Researcher: The target is a TfoX C-terminal domain-containing protein from Pseudomonadota, possibly a single domain of it: MAALSSLMGLGQKSQAMLAEIGIVDTERFLASDPFELYRAMAEAGVPVSLNLLYAMIGAQEQCHWQQVKRERRLDILMRLEDMGIAVK

The starting design is a minibinder of 94 residues: SFLSEDTIRFMEAYKPINKAADNDDMIELIDLMDKAVETGFSEKILEALIAQLEEVKENFGEEYAPQVEEMISILRENPSVEMPEAVIDMFNNQ

This is the structural model for those sequences.
Amino acid sequence: MAALSSLMGLGQKSQAMLAEIGIVDTERFLASDPFELYRAMAEAGVPVSLNLLYAMIGAQEQCHWQQVKRERRLDILMRLEDMGIAVK
Amino acid sequence: SFLSEDTIRFMEAYKPINKAADNDDMIELIDLMDKAVETGFSEKILEALIAQLEEVKENFGEEYAPQVEEMISILRENPSVEMPEAVIDMFNNQ
């Protein structure tokens, strides 16, 4: 299993946030729904942000997080609202 | 130019940082810029932005210190919400 450090777009702080909810390896991260990861982090008291969610999506799709933000922000906000996830 | 000279200098200093910085540092930096644009450039947000830039400078090593120092110097001398707006708009104009 590759360590989380091998992922594009996620550094040490992001890895610590994922570890707070039990996600400590690349395979498990890649198999996870980033919206559910965002929800789980928020529920655990991790200081999440929309830019972190864009970064997780970008890491999974090998897309720069700034491109995810530019092209998908509205769709992502709508999905969070549909899921009942609070946005800080 | 539609942007002030200081804002142009701020943007030009930011560009190499955007490519080189640790993504966690960049996420925190852009979170603060987003907040400044959304709520206005309060003294607290300005201080937090400068503090985050000092953290970026510490974490980068010497290669990009001049660029980060330029951004900090501009913010201390003549801060404007135009500066975070311009950085955020760079993403929309790529």
């Amino acid at each position: 299993m590759a360590a989380l450090s091998s992922l594009m777009g996620l550094g040490q702080k992001s890895q610590a946030m994922l570890a707070e909810i039990g996600i400590v390896d690349t395979e498990r991260f890649l198999a996870s729904d980033p919206f559910e990861l965002y929800r789980a982090m928020a529920e655990a008291g991790v200081p999440v942000s929309l830019n972190l969610l864009y970064a997780m999506i970008g890491a999974q799709e090998q897309c720069h997080w700034q491109q995810v933000k530019r092209e998908r922000r509205l769709d992502i906000l709508m999905r969070l609202e549909d899921m009942g996830i609070a946005v800080k | 130019s539609f942007l002030s000279e200081d804002t142009i200098r701020f943007m030009e200093a930011y560009k190499p940082i955007n490519k080189a910085a640790d993504n966690d540092d960049m996420i925190e930096l852009i979170d603060l810029m987003d907040k400044a644009v959304e709520t206005g450039f309060s003294e607290k947000i300005l201080e937090a932005l400068i503090a985050q830039l000092e953290e970026v400078k510490e974490n980068f090593g010497e290669e990009y210190a001049p660029q980060v120092e330029e951004m900090i110097s501009i913010l201390r001398e003549n801060p404007s919400v135009e500066m975070p707006e311009a950085v955020i708009d760079m993403f929309n104009n790529q």

What does the site look like?

Modeller: The binder's second helix lies across two target patches, one from Gly9 to Ser14, the other including Ser49, Asn51, Trp65 and Lys69. Binder helices 1 and 5 reach target Gln66. All structures and binding effects here are computed predictions, not laboratory measurements.

Researcher: Is the binder mutation p.Asp34Glu favourable or unfavourable for binding?

Modeller: It is predicted to be favourable, and becomes the running best. At this helix 2 position, both acids hydrogen-bond to target Asn51 and form a salt bridge with target Lys69. Glutamate's extra methylene may let it reach them more comfortably, though the unchanged contacts don't explain the gain.

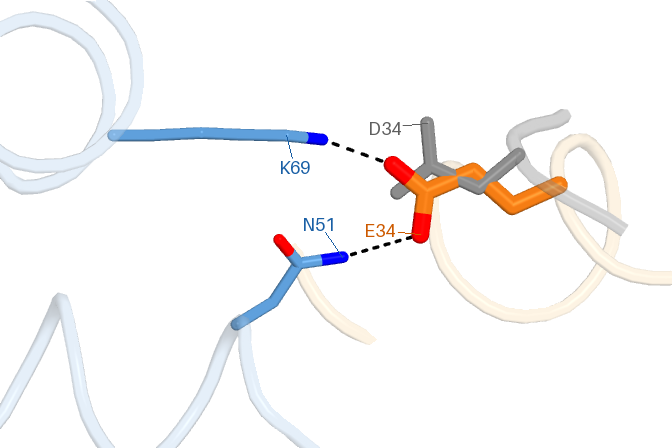
The mutation p.Asp34Glu beside target Asn51 and Lys69, with the old side chain gray, the new one orange and target residues blue. Throughout, dashed lines are the polar contacts of just the one model drawn; the text goes by what most predictions agree on, which may be fewer bonds.

Researcher: Rank p.Ile30Trp against the running best: which binds more strongly?

Modeller: The running best, by a wide predicted margin. Ile30, on helix 2, rests against target Trp65, while the tryptophan variant has no reliable bound arrangement. The larger ring may be hard to accommodate in this particular sequence.

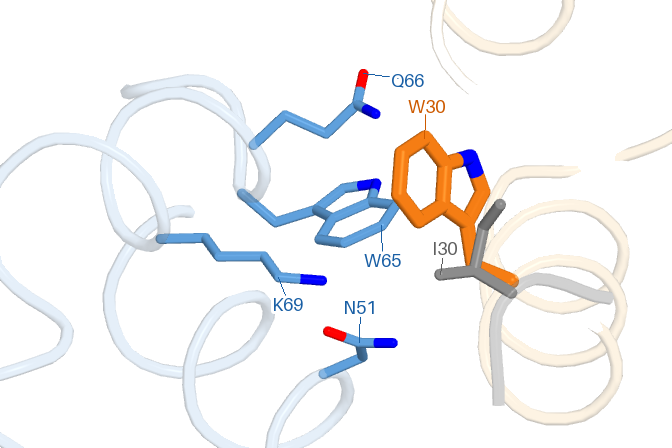
The mutation p.Ile30Trp with target Asn51, Trp65, Gln66 and Lys69.

Researcher: Tell me if p.Phe91Val compromises binding.

Modeller: It doesn't; predicted binding strengthens greatly, and the mutation is kept. Phe91, on helix 5, only grazes target Gln66 and Arg70 in the running best, whereas valine settles against Gln66. Binder Asn23 also gains a hydrogen bond to target His64, so the smaller side chain may let the binder seat better.

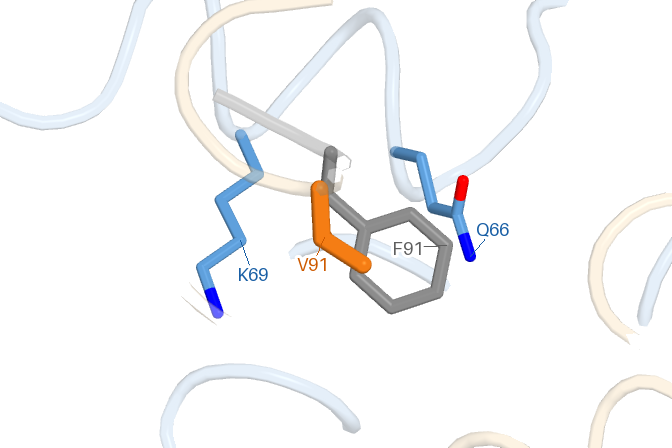
The mutation p.Phe91Val with target Gln66 and Lys69.

Researcher: Does the p.Asp24His variant still hold onto the target as well as before?

Modeller: No, it is expected to hold on far less well. Asp24, on helix 2, hydrogen-bonds to the target backbone from Gly11 through Ser14, and to the Ser14 side chain. Histidine merely brushes Gly11, and binder Asn23 loses its contacts with target Gly9, His64 and Trp65. A compact carboxylate suits the exposed backbone NH groups at the start of a helix, which a histidine ring probably cannot satisfy.

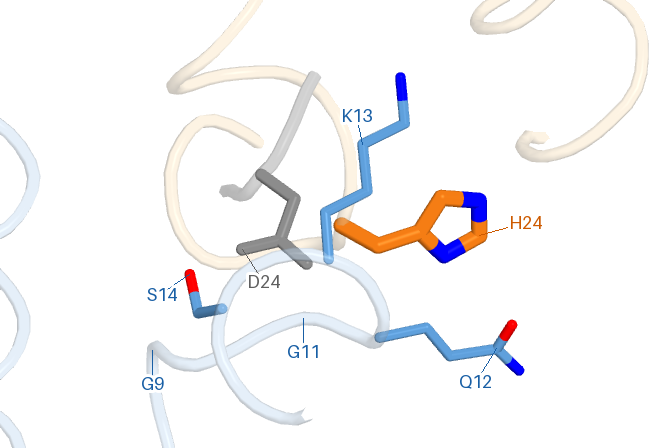
The mutation p.Asp24His with target Gly9 and Gly11 through Ser14.

Researcher: Are p.Asn23Leu, p.Met26Tyr and p.Asn92Trp together favourable or unfavourable?

Modeller: Strongly unfavourable in the prediction. On helix 2, Asn23 touches target Gly9 and Trp65 and hydrogen-bonds to target His64, while Met26 skims Trp65. On helix 5, Asn92 hydrogen-bonds to target Lys69. The variant cannot be placed with confidence. Added bulk and lost polar bonds are plausible causes, but no single mutation can be blamed.

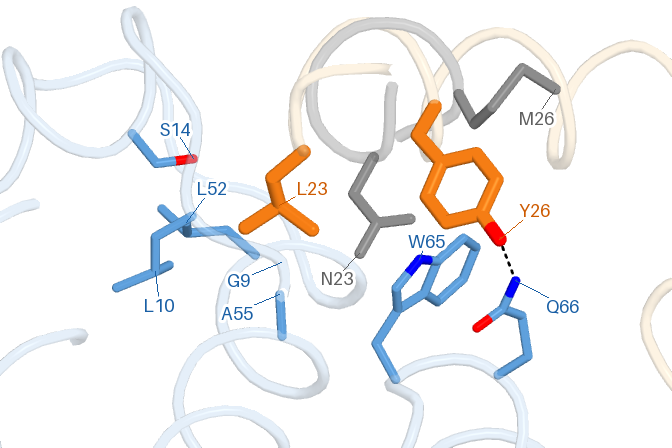
The mutations p.Asn23Leu and p.Met26Tyr with target residues including Gly9 and Trp65.

Researcher: Rank p.Ile30Trp again, now against the running best that carries Val91.

Modeller: The running best still appears much stronger. Ile30's contact with target Trp65 again gives way to an uncertain complex, so binder Val91 is not enough to accommodate the tryptophan.

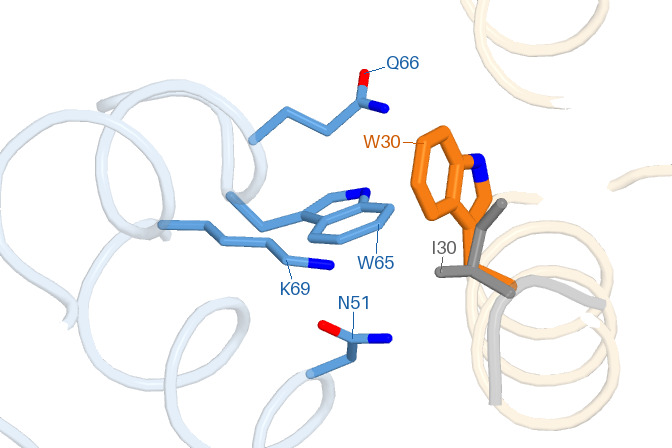
The mutation p.Ile30Trp amid target Asn51, Trp65, Gln66 and Lys69.

Researcher: Does p.Asn92Gln compromise binding?

Modeller: Yes, modelled binding is compromised. Binder Asn92 hydrogen-bonds to target Lys69, but glutamine makes only glancing contact with that lysine and target Arg70. The amide is the same, so the extra length probably carries it out of position.

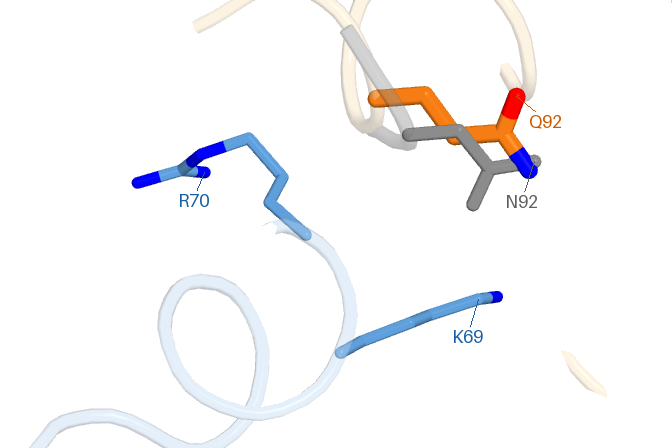
The mutation p.Asn92Gln with target Lys69 and Arg70.

Researcher: Does the p.Asn18Tyr variant hold on as well as the running best?

Modeller: No, its predicted hold is much weaker. Asn18, on helix 1, hydrogen-bonds to target Gln66. Tyrosine leans against Gln66 and bonds to target Arg70 instead, while binder Asn23 loses its bond to target His64. The ring may shift the binder at a cost that its new contacts cannot repay.

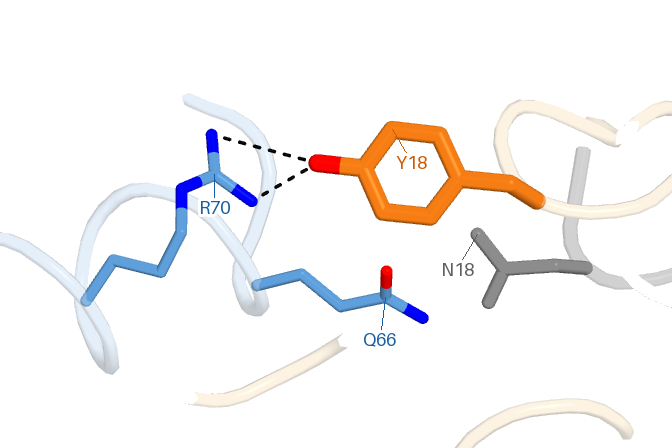
The mutation p.Asn18Tyr with target Gln66 and Arg70.

Researcher: State whether p.Asp31Thr is favourable or unfavourable.

Modeller: Very unfavourable for computed binding. Asp31, on helix 2, hydrogen-bonds to both Ser49 and Asn51 of the target, and threonine keeps only the Asn51 bond. One hydroxyl apparently cannot span the partners that a carboxylate's two oxygens can.

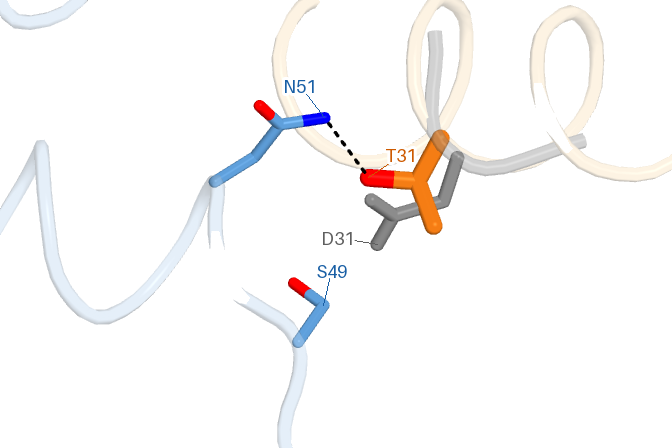
The mutation p.Asp31Thr with target Ser49 and Asn51.

Researcher: Which binds more strongly, p.Asp31His or the running best?

Modeller: The running best is predicted to bind far more strongly. Aspartate's bonds to target Ser49 and Asn51 are replaced by no dependable arrangement at all. Histidine and threonine can both hydrogen-bond, which suggests that this position needs aspartate's shape or charge as well as polarity.

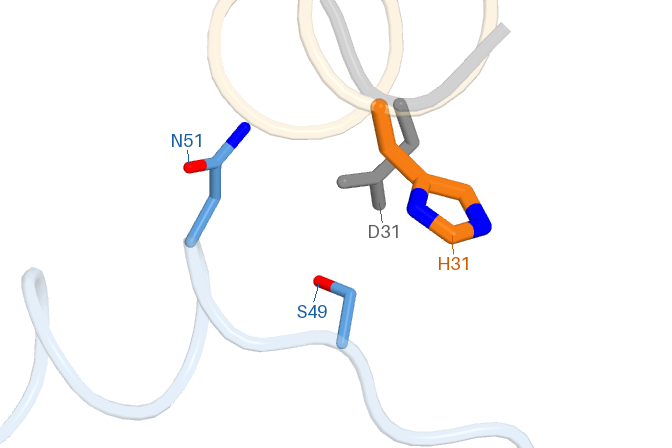
The mutation p.Asp31His with target Ser49 and Asn51.

Researcher: Tell me if combining p.Ile27Phe, p.Glu34Asp and p.Gln94Met compromises binding.

Modeller: Yes, severely, according to the prediction. Ile27, on helix 2, nestles against target Asn51 and Trp65. Binder Glu34 links target Asn51 and Lys69, and the binder's terminal Gln94 grazes target Arg70. The variant has no trustworthy placement. It undoes the favourable change at position 34 and may crowd position 27, but this round cannot separate the effects.

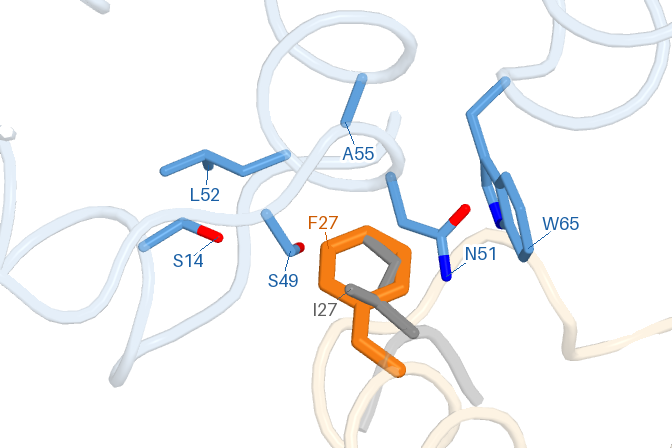
The mutation p.Ile27Phe with target residues including Asn51, Leu52 and Trp65.

Researcher: With p.Phe2Glu, p.Ile8Glu and p.Asn92Asp, does the binder hold on as well?

Modeller: No, it is modelled to hold on less well. Binder Asp92 turns the hydrogen bond with target Lys69 into a salt bridge, but binder Asn23 loses its bond to target His64. Binder positions 2, in a loop, and 8, on helix 1, make no consistent target contact before or after. Charging these hydrophobic positions might unsettle the binder's own fold, though the cause isn't isolated.

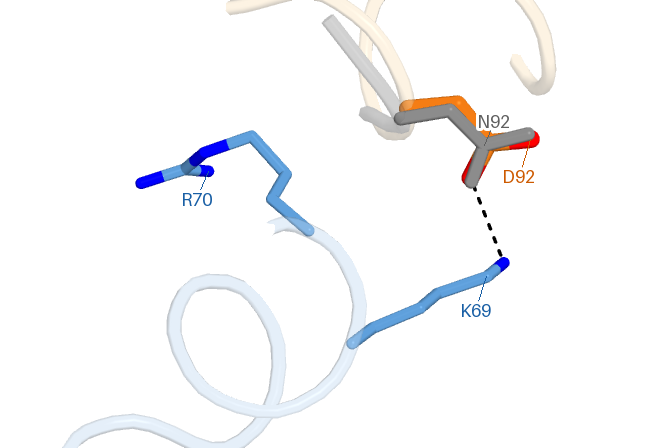
The mutation p.Asn92Asp with target Lys69 and Arg70.

Researcher: Is p.Ile27Tyr favourable or unfavourable?

Modeller: It is predicted to be highly unfavourable. Isoleucine fits against target Asn51 and Trp65, whereas tyrosine leaves the binder's placement unresolved. The space probably suits a branched aliphatic side chain better than an aromatic ring, consistent with the round containing Phe27.

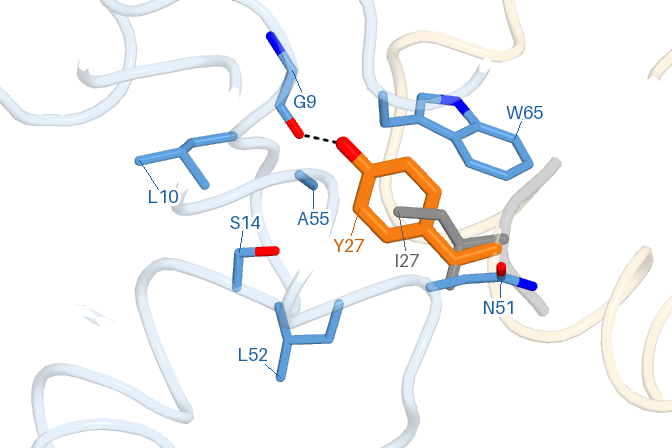
The mutation p.Ile27Tyr with target residues including Asn51, Leu52 and Trp65.

Researcher: Rank the combination of p.Ile30Trp, p.Gln52Lys and p.Asn92Asp against the running best.

Modeller: The variant appears stronger in the prediction, and all three mutations carry forward. Binder Trp30 lies against target Trp65, as isoleucine does, and binder Asp92 forms a salt bridge with target Lys69 in place of a hydrogen bond. On helix 3, Gln52 has no lasting target contact, while Lys52 sits near target Lys13, a potentially repulsive pairing. Binder Asn23 also loses its bond to target His64.

Tryptophan alone fares badly twice, so its effect seems to depend on the surrounding sequence. The salt bridge might steady an arrangement that admits the ring, but the contacts don't settle this, and no one mutation earns the credit.

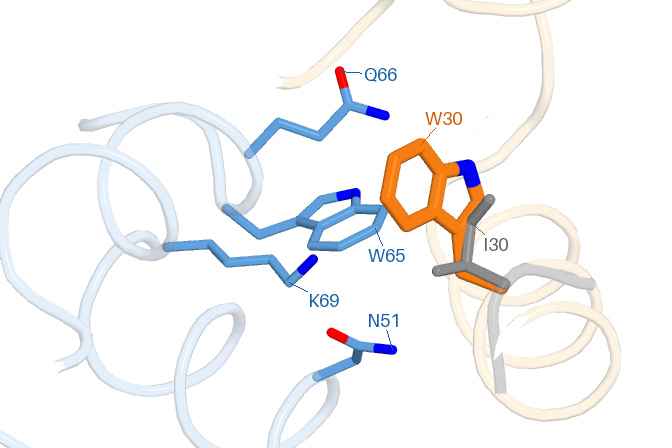
The mutation p.Ile30Trp beside target Asn51, Trp65, Gln66 and Lys69.

Researcher: Tell me if p.Asn18Arg compromises binding.

Modeller: Yes, predicted binding falls sharply. Binder Asn18's hydrogen bond to target Gln66 is reduced to a faint touch. Like tyrosine, arginine is probably too long to reproduce the small amide's geometry.

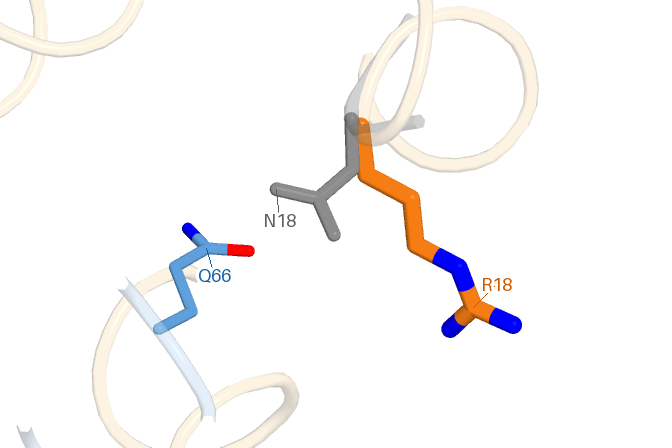
The mutation p.Asn18Arg with target Gln66.

Researcher: Does the p.Val91Phe variant still hold on as well?

Modeller: No, it is expected to hold on less well. Binder Val91 now only brushes target Gln66 and Arg70, and the phenylalanine variant makes a backbone hydrogen bond with Arg70. Those contacts don't explain the loss, but the preference for valine agrees with the earlier round.

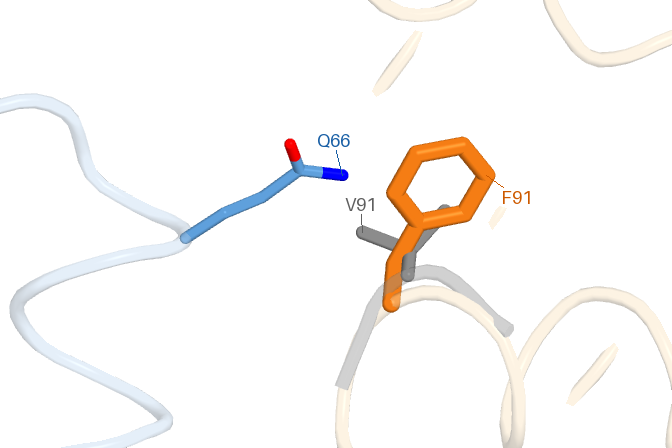
The mutation p.Val91Phe with target Gln66.

Researcher: Are p.Glu28Met, p.Trp30Tyr and p.Glu34Gln together favourable or unfavourable?

Modeller: Strongly unfavourable, as modelled. All three lie on helix 2. Met28 keeps glutamate's packing against target Lys13 but loses the salt bridge, and Tyr30 still meets target Trp65. Gln34 keeps the bond to target Asn51 but trades the salt bridge with target Lys69 for a hydrogen bond. Losing the charge pairs is a plausible cause, although the smaller ring may also matter.

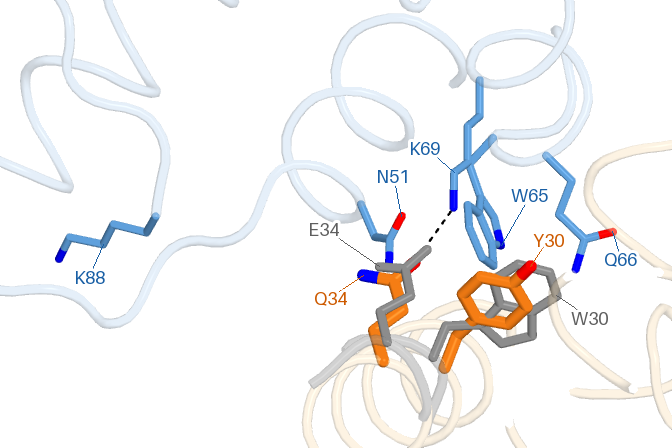
The mutations p.Trp30Tyr and p.Glu34Gln with target residues including Asn51, Trp65 and Lys69.

Researcher: Which design ranks best overall?

Modeller: The one carrying p.Ile30Trp, p.Asp34Glu, p.Gln52Lys, p.Phe91Val and p.Asn92Asp. It is predicted to bind far better than the start, with a confidently modelled interface. Its sequence is: SFLSEDTIRFMEAYKPINKAADNDDMIELWDLMEKAVETGFSEKILEALIAKLEEVKENFGEEYAPQVEEMISILRENPSVEMPEAVIDMVDNQ

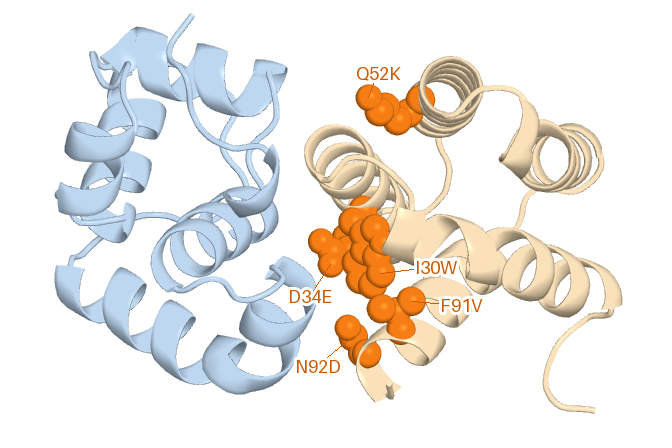
The whole final complex, with the target pale blue, the binder pale orange and side chains that differ from the start as orange spheres.

Researcher: What does this target want from a binder?

Modeller: The predictions favour an acidic helix 2 with a hydrophobic centre. Binder Asp24 meets the target backbone from Gly11 to Ser14, and binder Asp31 bridges target Ser49 and Asn51. Acids also face the target's lysines: binder Glu28 and Glu55 pair with Lys13, and binder Glu34 and Asp92 with Lys69, with glutamate preferred over aspartate at 34. Against target Trp65, the predictions favour isoleucine at binder position 27, and accept isoleucine at 30, or tryptophan when Lys52 and Asp92 accompany it. Near target Gln66, they favour the compact binder residues Asn18 and Val91.

They disfavour replacing the aspartates at 24 and 31, aromatic rings at 27 or 91, long side chains at 18 and glutamine at 92. On the weaker evidence of combined mutations, they also argue against neutralising the acids at 28 and 34 or charging the hydrophobic residues at 2 and 8.